Client: The target is bacterial D-aminoacyl-tRNA deacylase, which removes D-amino acids from tRNAs. My nanobody addresses a site made of helices and adjoining loops.

Target: MKIVVQRSLQSSVTVNNEVVGTIPKGMVLLVCMEKSDTDQSVQKAAEKILNLRIFSDSEGRMNENISKSGGEILAVSQFTLSWPGKKGNRPSFDNSMEPELANNFFEKFCNLLERSIVVKKGIFGENMQVTIGNDGPVTFFLEF

Starting nanobody: EVQLVESGGGLVQAGGSLRLSCVASGITISGNLLAWYRQPPGNERDWVATITVGRTRYADSVKGRFTVSRDNAKNTLYLQMNSLEPEDTATYYCWDFDDSIWGQGTLVTVSS

In silico complex, binder last:
Amino acid sequence: MKIVVQRSLQSSVTVNNEVVGTIPKGMVLLVCMEKSDTDQSVQKAAEKILNLRIFSDSEGRMNENISKSGGEILAVSQFTLSWPGKKGNRPSFDNSMEPELANNFFEKFCNLLERSIVVKKGIFGENMQVTIGNDGPVTFFLEF
Amino acid sequence: EVQLVESGGGLVQAGGSLRLSCVASGITISGNLLAWYRQPPGNERDWVATITVGRTRYADSVKGRFTVSRDNAKNTLYLQMNSLEPEDTATYYCWDFDDSIWGQGTLVTVSS
Repeated sequence: MKIVVQRSLQSSVTVNNEVVGTIPKGMVLLVCMEKSDTDQSVQKAAEKILNLRIFSDSEGRMNENISKSGGEILAVSQFTLSWPGKKGNRPSFDNSMEPELANNFFEKFCNLLERSIVVKKGIFGENMQVTIGNDGPVTFFLEF
Repeated sequence: EVQLVESGGGLVQAGGSLRLSCVASGITISGNLLAWYRQPPGNERDWVATITVGRTRYADSVKGRFTVSRDNAKNTLYLQMNSLEPEDTATYYCWDFDDSIWGQGTLVTVSS
């Protein structure tokens, strides 16, 4: 399971010229489900995301998690992260989880986060325009 | 020493009520993400409720019957459990997400 995390100010997802999800601040998550992923992968990822201490404390240091900062999550499925990019110039996504199962695992992931934080989502499988107000910038690539 | 200690568990008849307490020592829980979990006999630990500064969330199985709250002056998390059912029988744990600490648990048994 691969996740790109971007610390965010205002960010949104648009489908067919309509905003389907927006957050004022927090994190944007670009999430890729891979063939080897399990319920444990999803649970570990959700726990890591909620525990990330990437928000400023009163001293200006990255010491606060998303709950302490009052942030929200914008989660977007991104199967193209499954391509390692080491060979050739035509992307191949063979390690990406099958779409129906990937949607189910993506929803499980979002539901685990939603227990603690407001989660806004794109629409799985649609063409999306994602506007990301990266704050910092601060970006991480995480694998589970 | 940093601890969370649950109390208020016991035996109760179906339809009854209990109030669980989770007292923190060695840390301040004000403003933290706090949760209640429960472990039914022979099963995995299940999420029950979460509280932040401005938000509470509940598992569907307890929504409308259970209420999570906190008293920052007493450094204590509460779970008010009403209309208890036999399936609510479990060991109940509090969790401080910010400090990554579990309590030791308190047993709730709901008799039919």

Consultant: The structures are models, so every effect on binding is a prediction rather than a measurement. Numbering is sequential along each chain, not by an antibody scheme.

Client: The first mutant is N32Q in CDR1, where the binder's N32 hydrogen-bonds to target K68. What happens?

Consultant: Computed binding goes down, and no reliable pose emerges. Glutamine keeps the amide but may extend it too far.

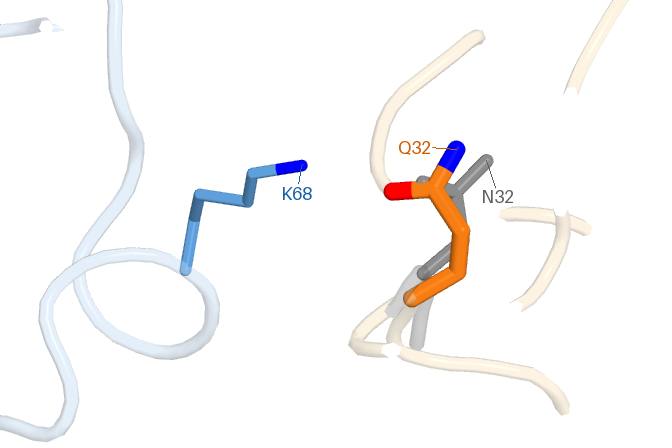
N32Q beside target K68, with the old side chain gray, the new one orange and target residues blue. In every panel, a dashed line is a polar contact in that particular model; the discussion ignores those that don't recur across predictions.

Client: And T50V in CDR2? The threonine hydrogen-bonds to target R115's backbone and rests against R115 and S116.

Consultant: The predicted effect is negative, with an uncertain pose. Valine has a similar shape, so the missing hydroxyl is the likely cause.

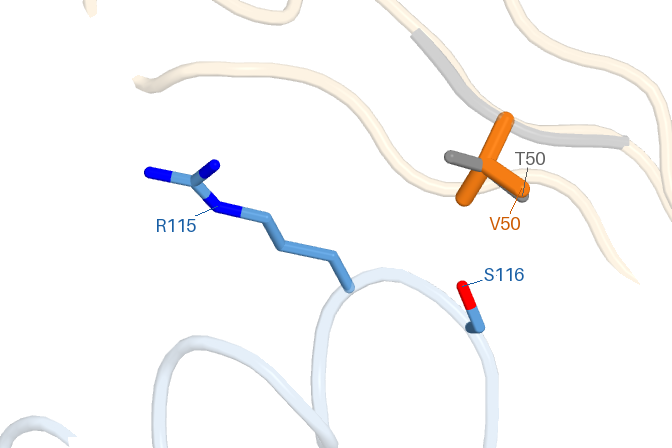
T50V, overlaid on the earlier design's pose, with target R115 and S116.

Client: What if T50N replaces that same threonine?

Consultant: Computed binding is about level, so T50 stays. Asparagine keeps the bond and packing with target R115 and hydrogen-bonds to S116, while binder R57 stops packing against E114. A polar group seems to suit this spot.

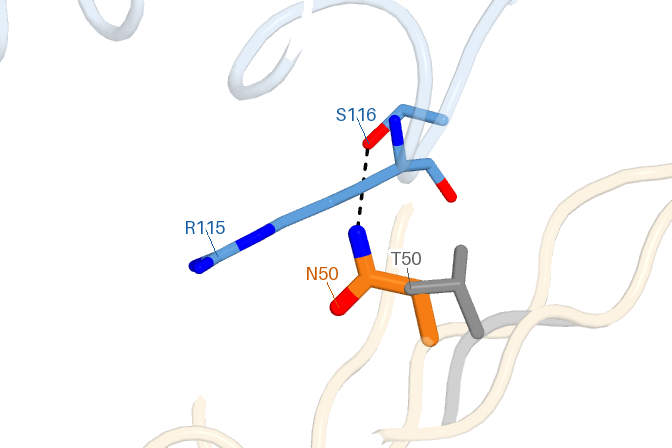
T50N with target R115 and S116.

Client: In CDR1, L33 lies against target S67 and S116. How does L33D fare?

Consultant: The modelled interaction gets weaker, and the placement is doubtful. Putting a charge where leucine nestled probably costs both packing and hydration.

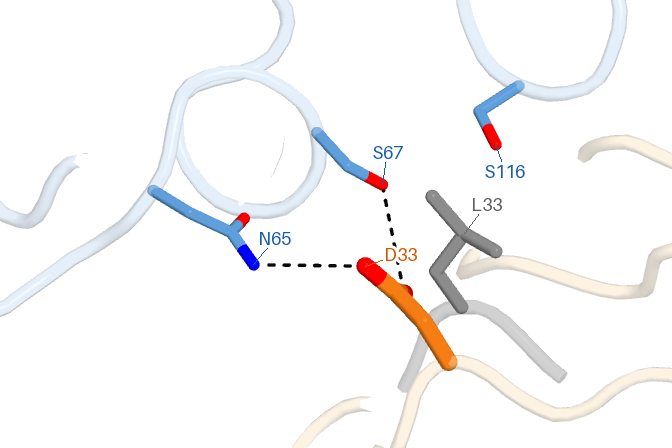
L33D with target N65, S67 and S116.

Client: What about F97V in CDR3, where the ring touches target L50?

Consultant: Computed binding drops, without a dependable pose. Valine may be too short to reach that helix.

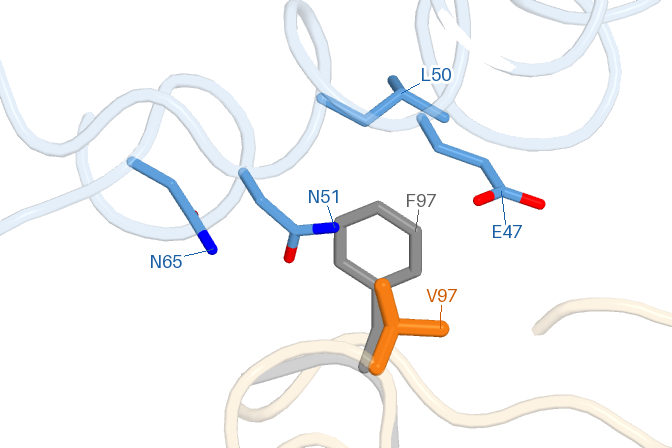
F97V with target E47, L50, N51 and N65.

Client: Suppose N32S shortens the residue that bonds to target K68.

Consultant: The predicted effect is negative, and the model cannot settle on a pose. Serine may fall short of the lysine.

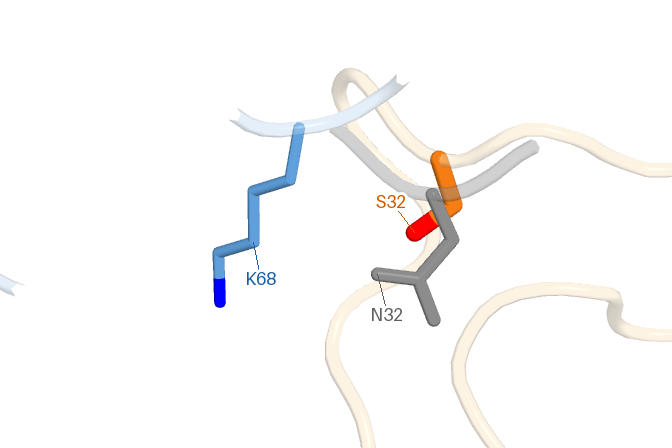
N32S with target K68.

Client: In CDR2, R57 forms a salt bridge with target E114, bonds to its backbone and packs against E114 and R115. What does R57L do?

Consultant: It weakens the modelled interaction and leaves the pose uncertain. Leucine's side chain cannot hydrogen-bond, which probably matters beside exposed backbone.

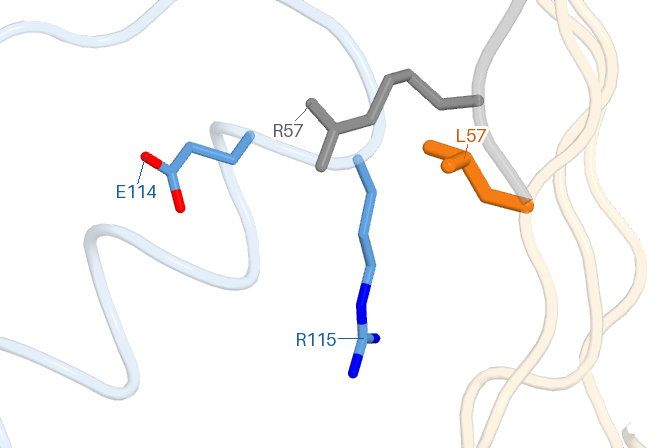
R57L with target E114 and R115.

Client: And D98I in CDR3? The aspartate hydrogen-bonds to target N65 and forms a salt bridge with K68.

Consultant: Computed binding goes down, with no trustworthy placement. Isoleucine can make neither interaction, a plausible explanation.

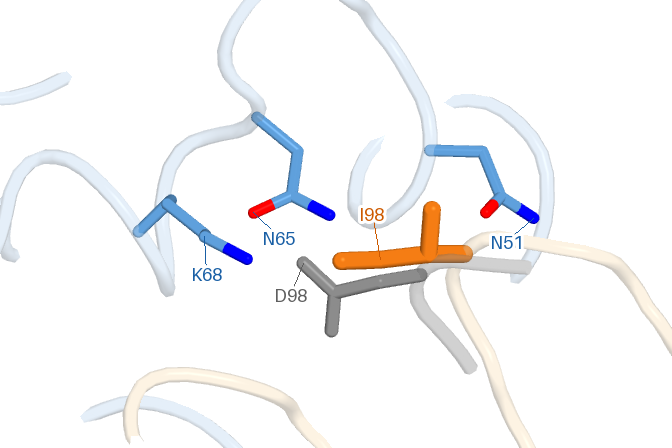
D98I, overlaid on the earlier design's pose, with target N51, N65 and K68.

Client: T52 in CDR2 only grazes target S67 and S116. How about T52N?

Consultant: The modelled interaction gets weaker, and the pose is unreliable. Such faint contacts don't explain the loss.

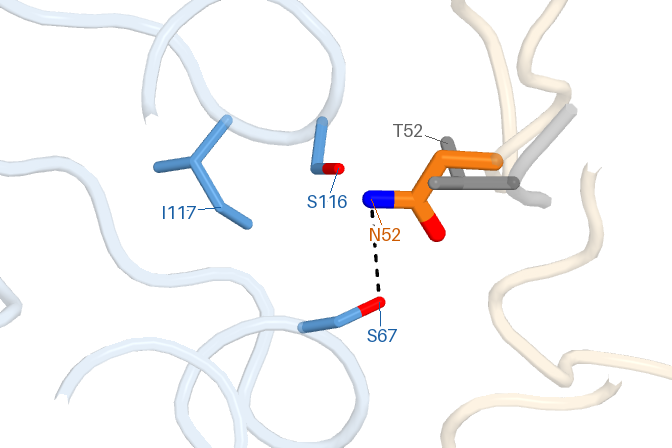
T52N with target S67, S116 and I117.

Client: Does the longer T52Q differ at that lightly touching position?

Consultant: The predicted effect is negative too, again with an unsettled pose. Threonine's compact, branched shape may fit the space or support the loop better than either amide.

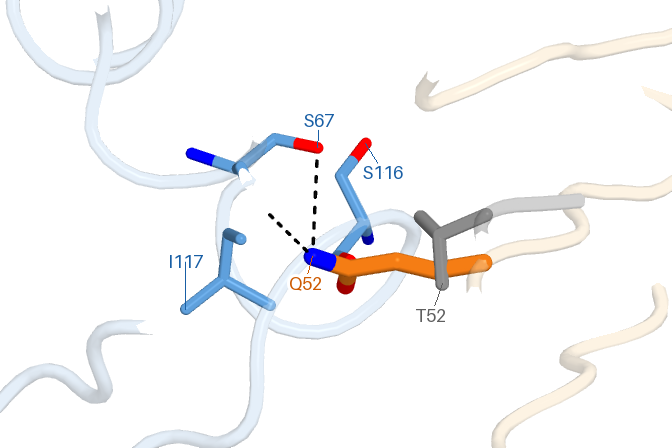
T52Q with target S67, S116 and I117.

Client: What does R57N do, replacing the arginine that contacts target E114 and R115?

Consultant: Computed binding goes up, making this the current lead. Asparagine keeps the hydrogen bond to E114's backbone but gives up the salt bridge and packing. Taken with the leucine result, this suggests that hydrogen bonding matters more here than charge.

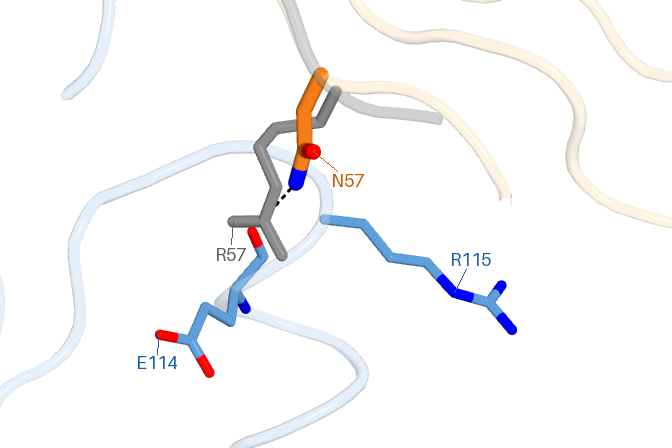
R57N with target E114 and R115.

Client: In this lead, F97 makes a backbone hydrogen bond to target N51. What about F97L?

Consultant: The modelled interaction gets much stronger, and L97 is carried forward alongside N57. Leucine keeps that bond and packs against target L50 and N51, though binder T50 stops packing on R115. It probably fits the helix better than a rigid ring while reaching farther than valine.

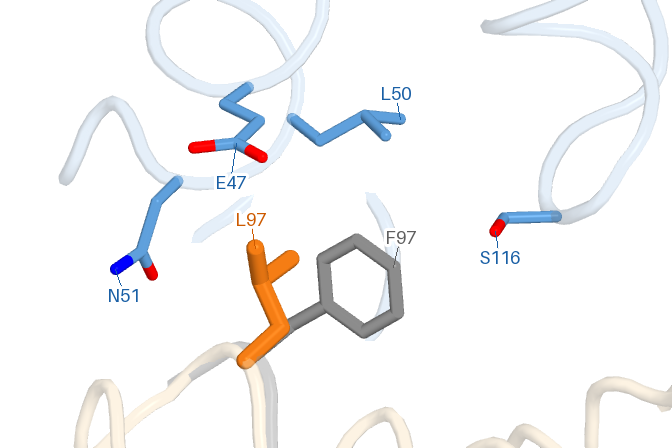
F97L with target E47, L50, N51 and S116.

Client: How does N32W fare, in place of the asparagine bonded to target K68?

Consultant: Computed binding falls sharply. Tryptophan packs against target N65 and K68 and makes a backbone hydrogen bond to S67. Binder L33 shifts from target S116 to L50, and binder T52 and R55 gain contacts with S116. However, binder D98 loses its salt bridge to K68, so the bulky ring may disrupt more than it adds.

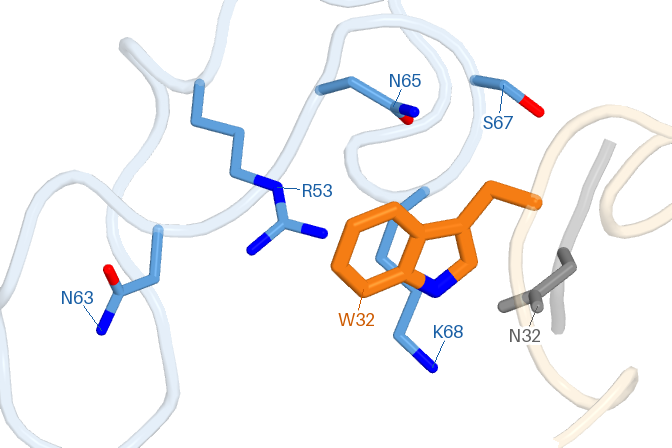
N32W with target R53, N63, N65, S67 and K68.

Client: And N32D, placing a charge at that hydrogen bond to target K68?

Consultant: The predicted effect is strongly negative. A salt bridge to K68 forms, so the contacts alone don't explain this. Perhaps a second carboxylate is unwelcome near binder D98, which already pairs with that lysine.

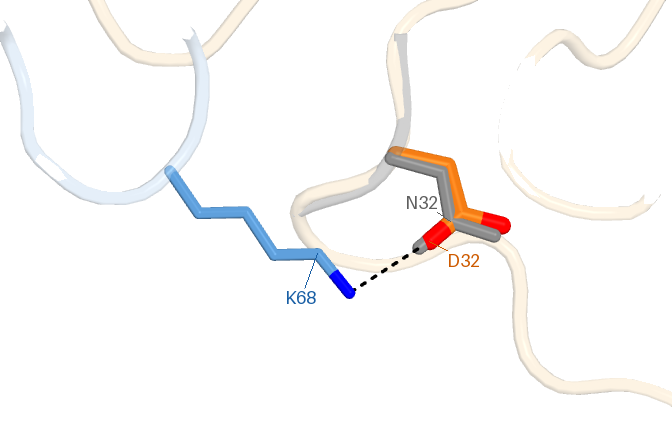
N32D with target K68.

Client: G54 in CDR2 has no consistent contact with the target. What does G54Y do?

Consultant: The modelled interaction strengthens, and Y54 joins the current lead. Tyrosine hydrogen-bonds to target K68's backbone and lies against S69 and G70, while binder T52 now packs on S67. The ring appears to extend the interface over previously unused surface.

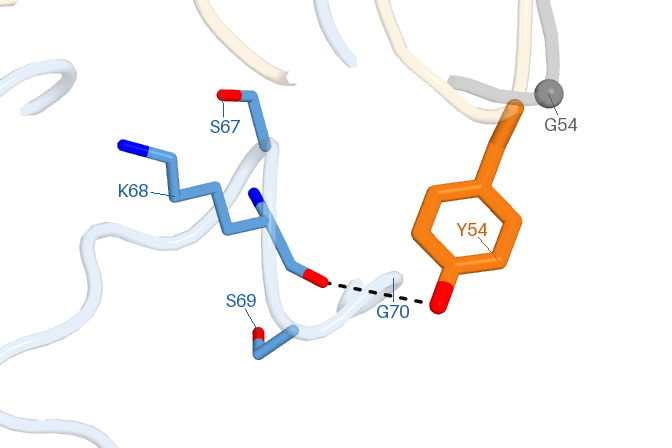
G54Y with target S67, K68, S69 and G70.

Client: What about D98G, removing the side chain that engages target N65 and K68?

Consultant: Computed binding goes down a long way. Glycine merely brushes target N51, and binder N32 also loses its bond to K68. The aspartate may hold that lysine in place for both binder residues.

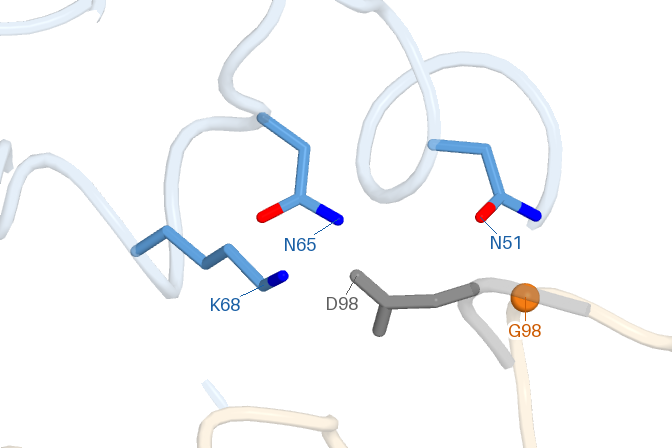
D98G with target N51, N65 and K68.

Client: L97 now packs against target E47, L50 and N51, with a backbone bond to N51. What happens with L97F?

Consultant: The predicted effect is negative, so leucine stays. Phenylalanine retains only the L50 contact, again suggesting that the ring fits this helix less well.

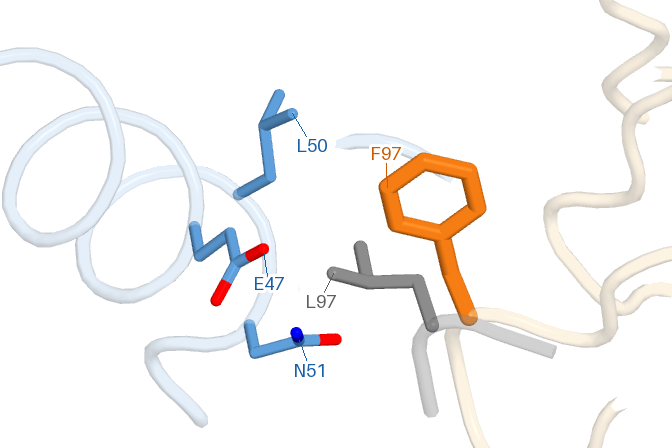
L97F with target E47, L50 and N51.

Client: Which design is best overall?

Consultant: The one carrying G54Y, R57N and F97L. Its computed binding is far stronger than the starting design's, and its interface is confidently modelled.

Final nanobody: EVQLVESGGGLVQAGGSLRLSCVASGITISGNLLAWYRQPPGNERDWVATITVYRTNYADSVKGRFTVSRDNAKNTLYLQMNSLEPEDTATYYCWDLDDSIWGQGTLVTVSS

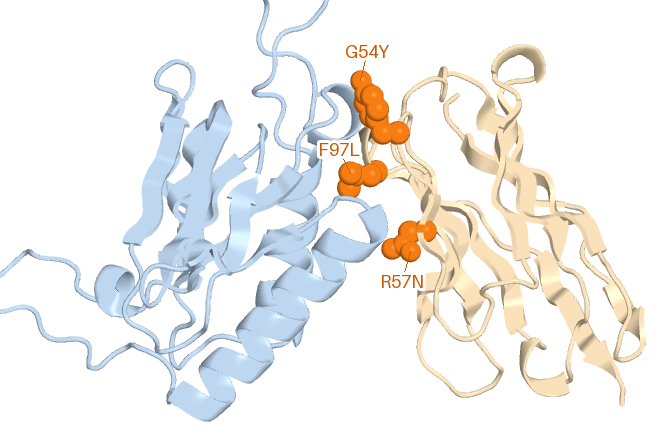
The whole final complex, with the target pale blue, the binder pale orange and side chains that differ from the start as orange spheres.

Client: So what does this target want from a binder?

Consultant: The predictions favor leucine at binder position 97, against target E47, L50 and N51. Around target K68, they favor a neutral asparagine at 32, an aspartate at 98 that also reaches N65, and a tyrosine at 54 covering S69 and G70.

Along target E114 to V118, they favor asparagine at 57, bonding to the backbone, and a small polar residue at 50. L33 and T52 supply packing around target S67. Binder R55 pairs with target E114, W47 touches R115 and W95 touches E47, although these three are untested by substitution.

The predictions argue against nonpolar replacements at 50, 57 or 98, an acid at 32 or 33, resizing N32, amides at 52, and valine or phenylalanine at 97. An added contact or salt bridge does not by itself mean stronger computed binding.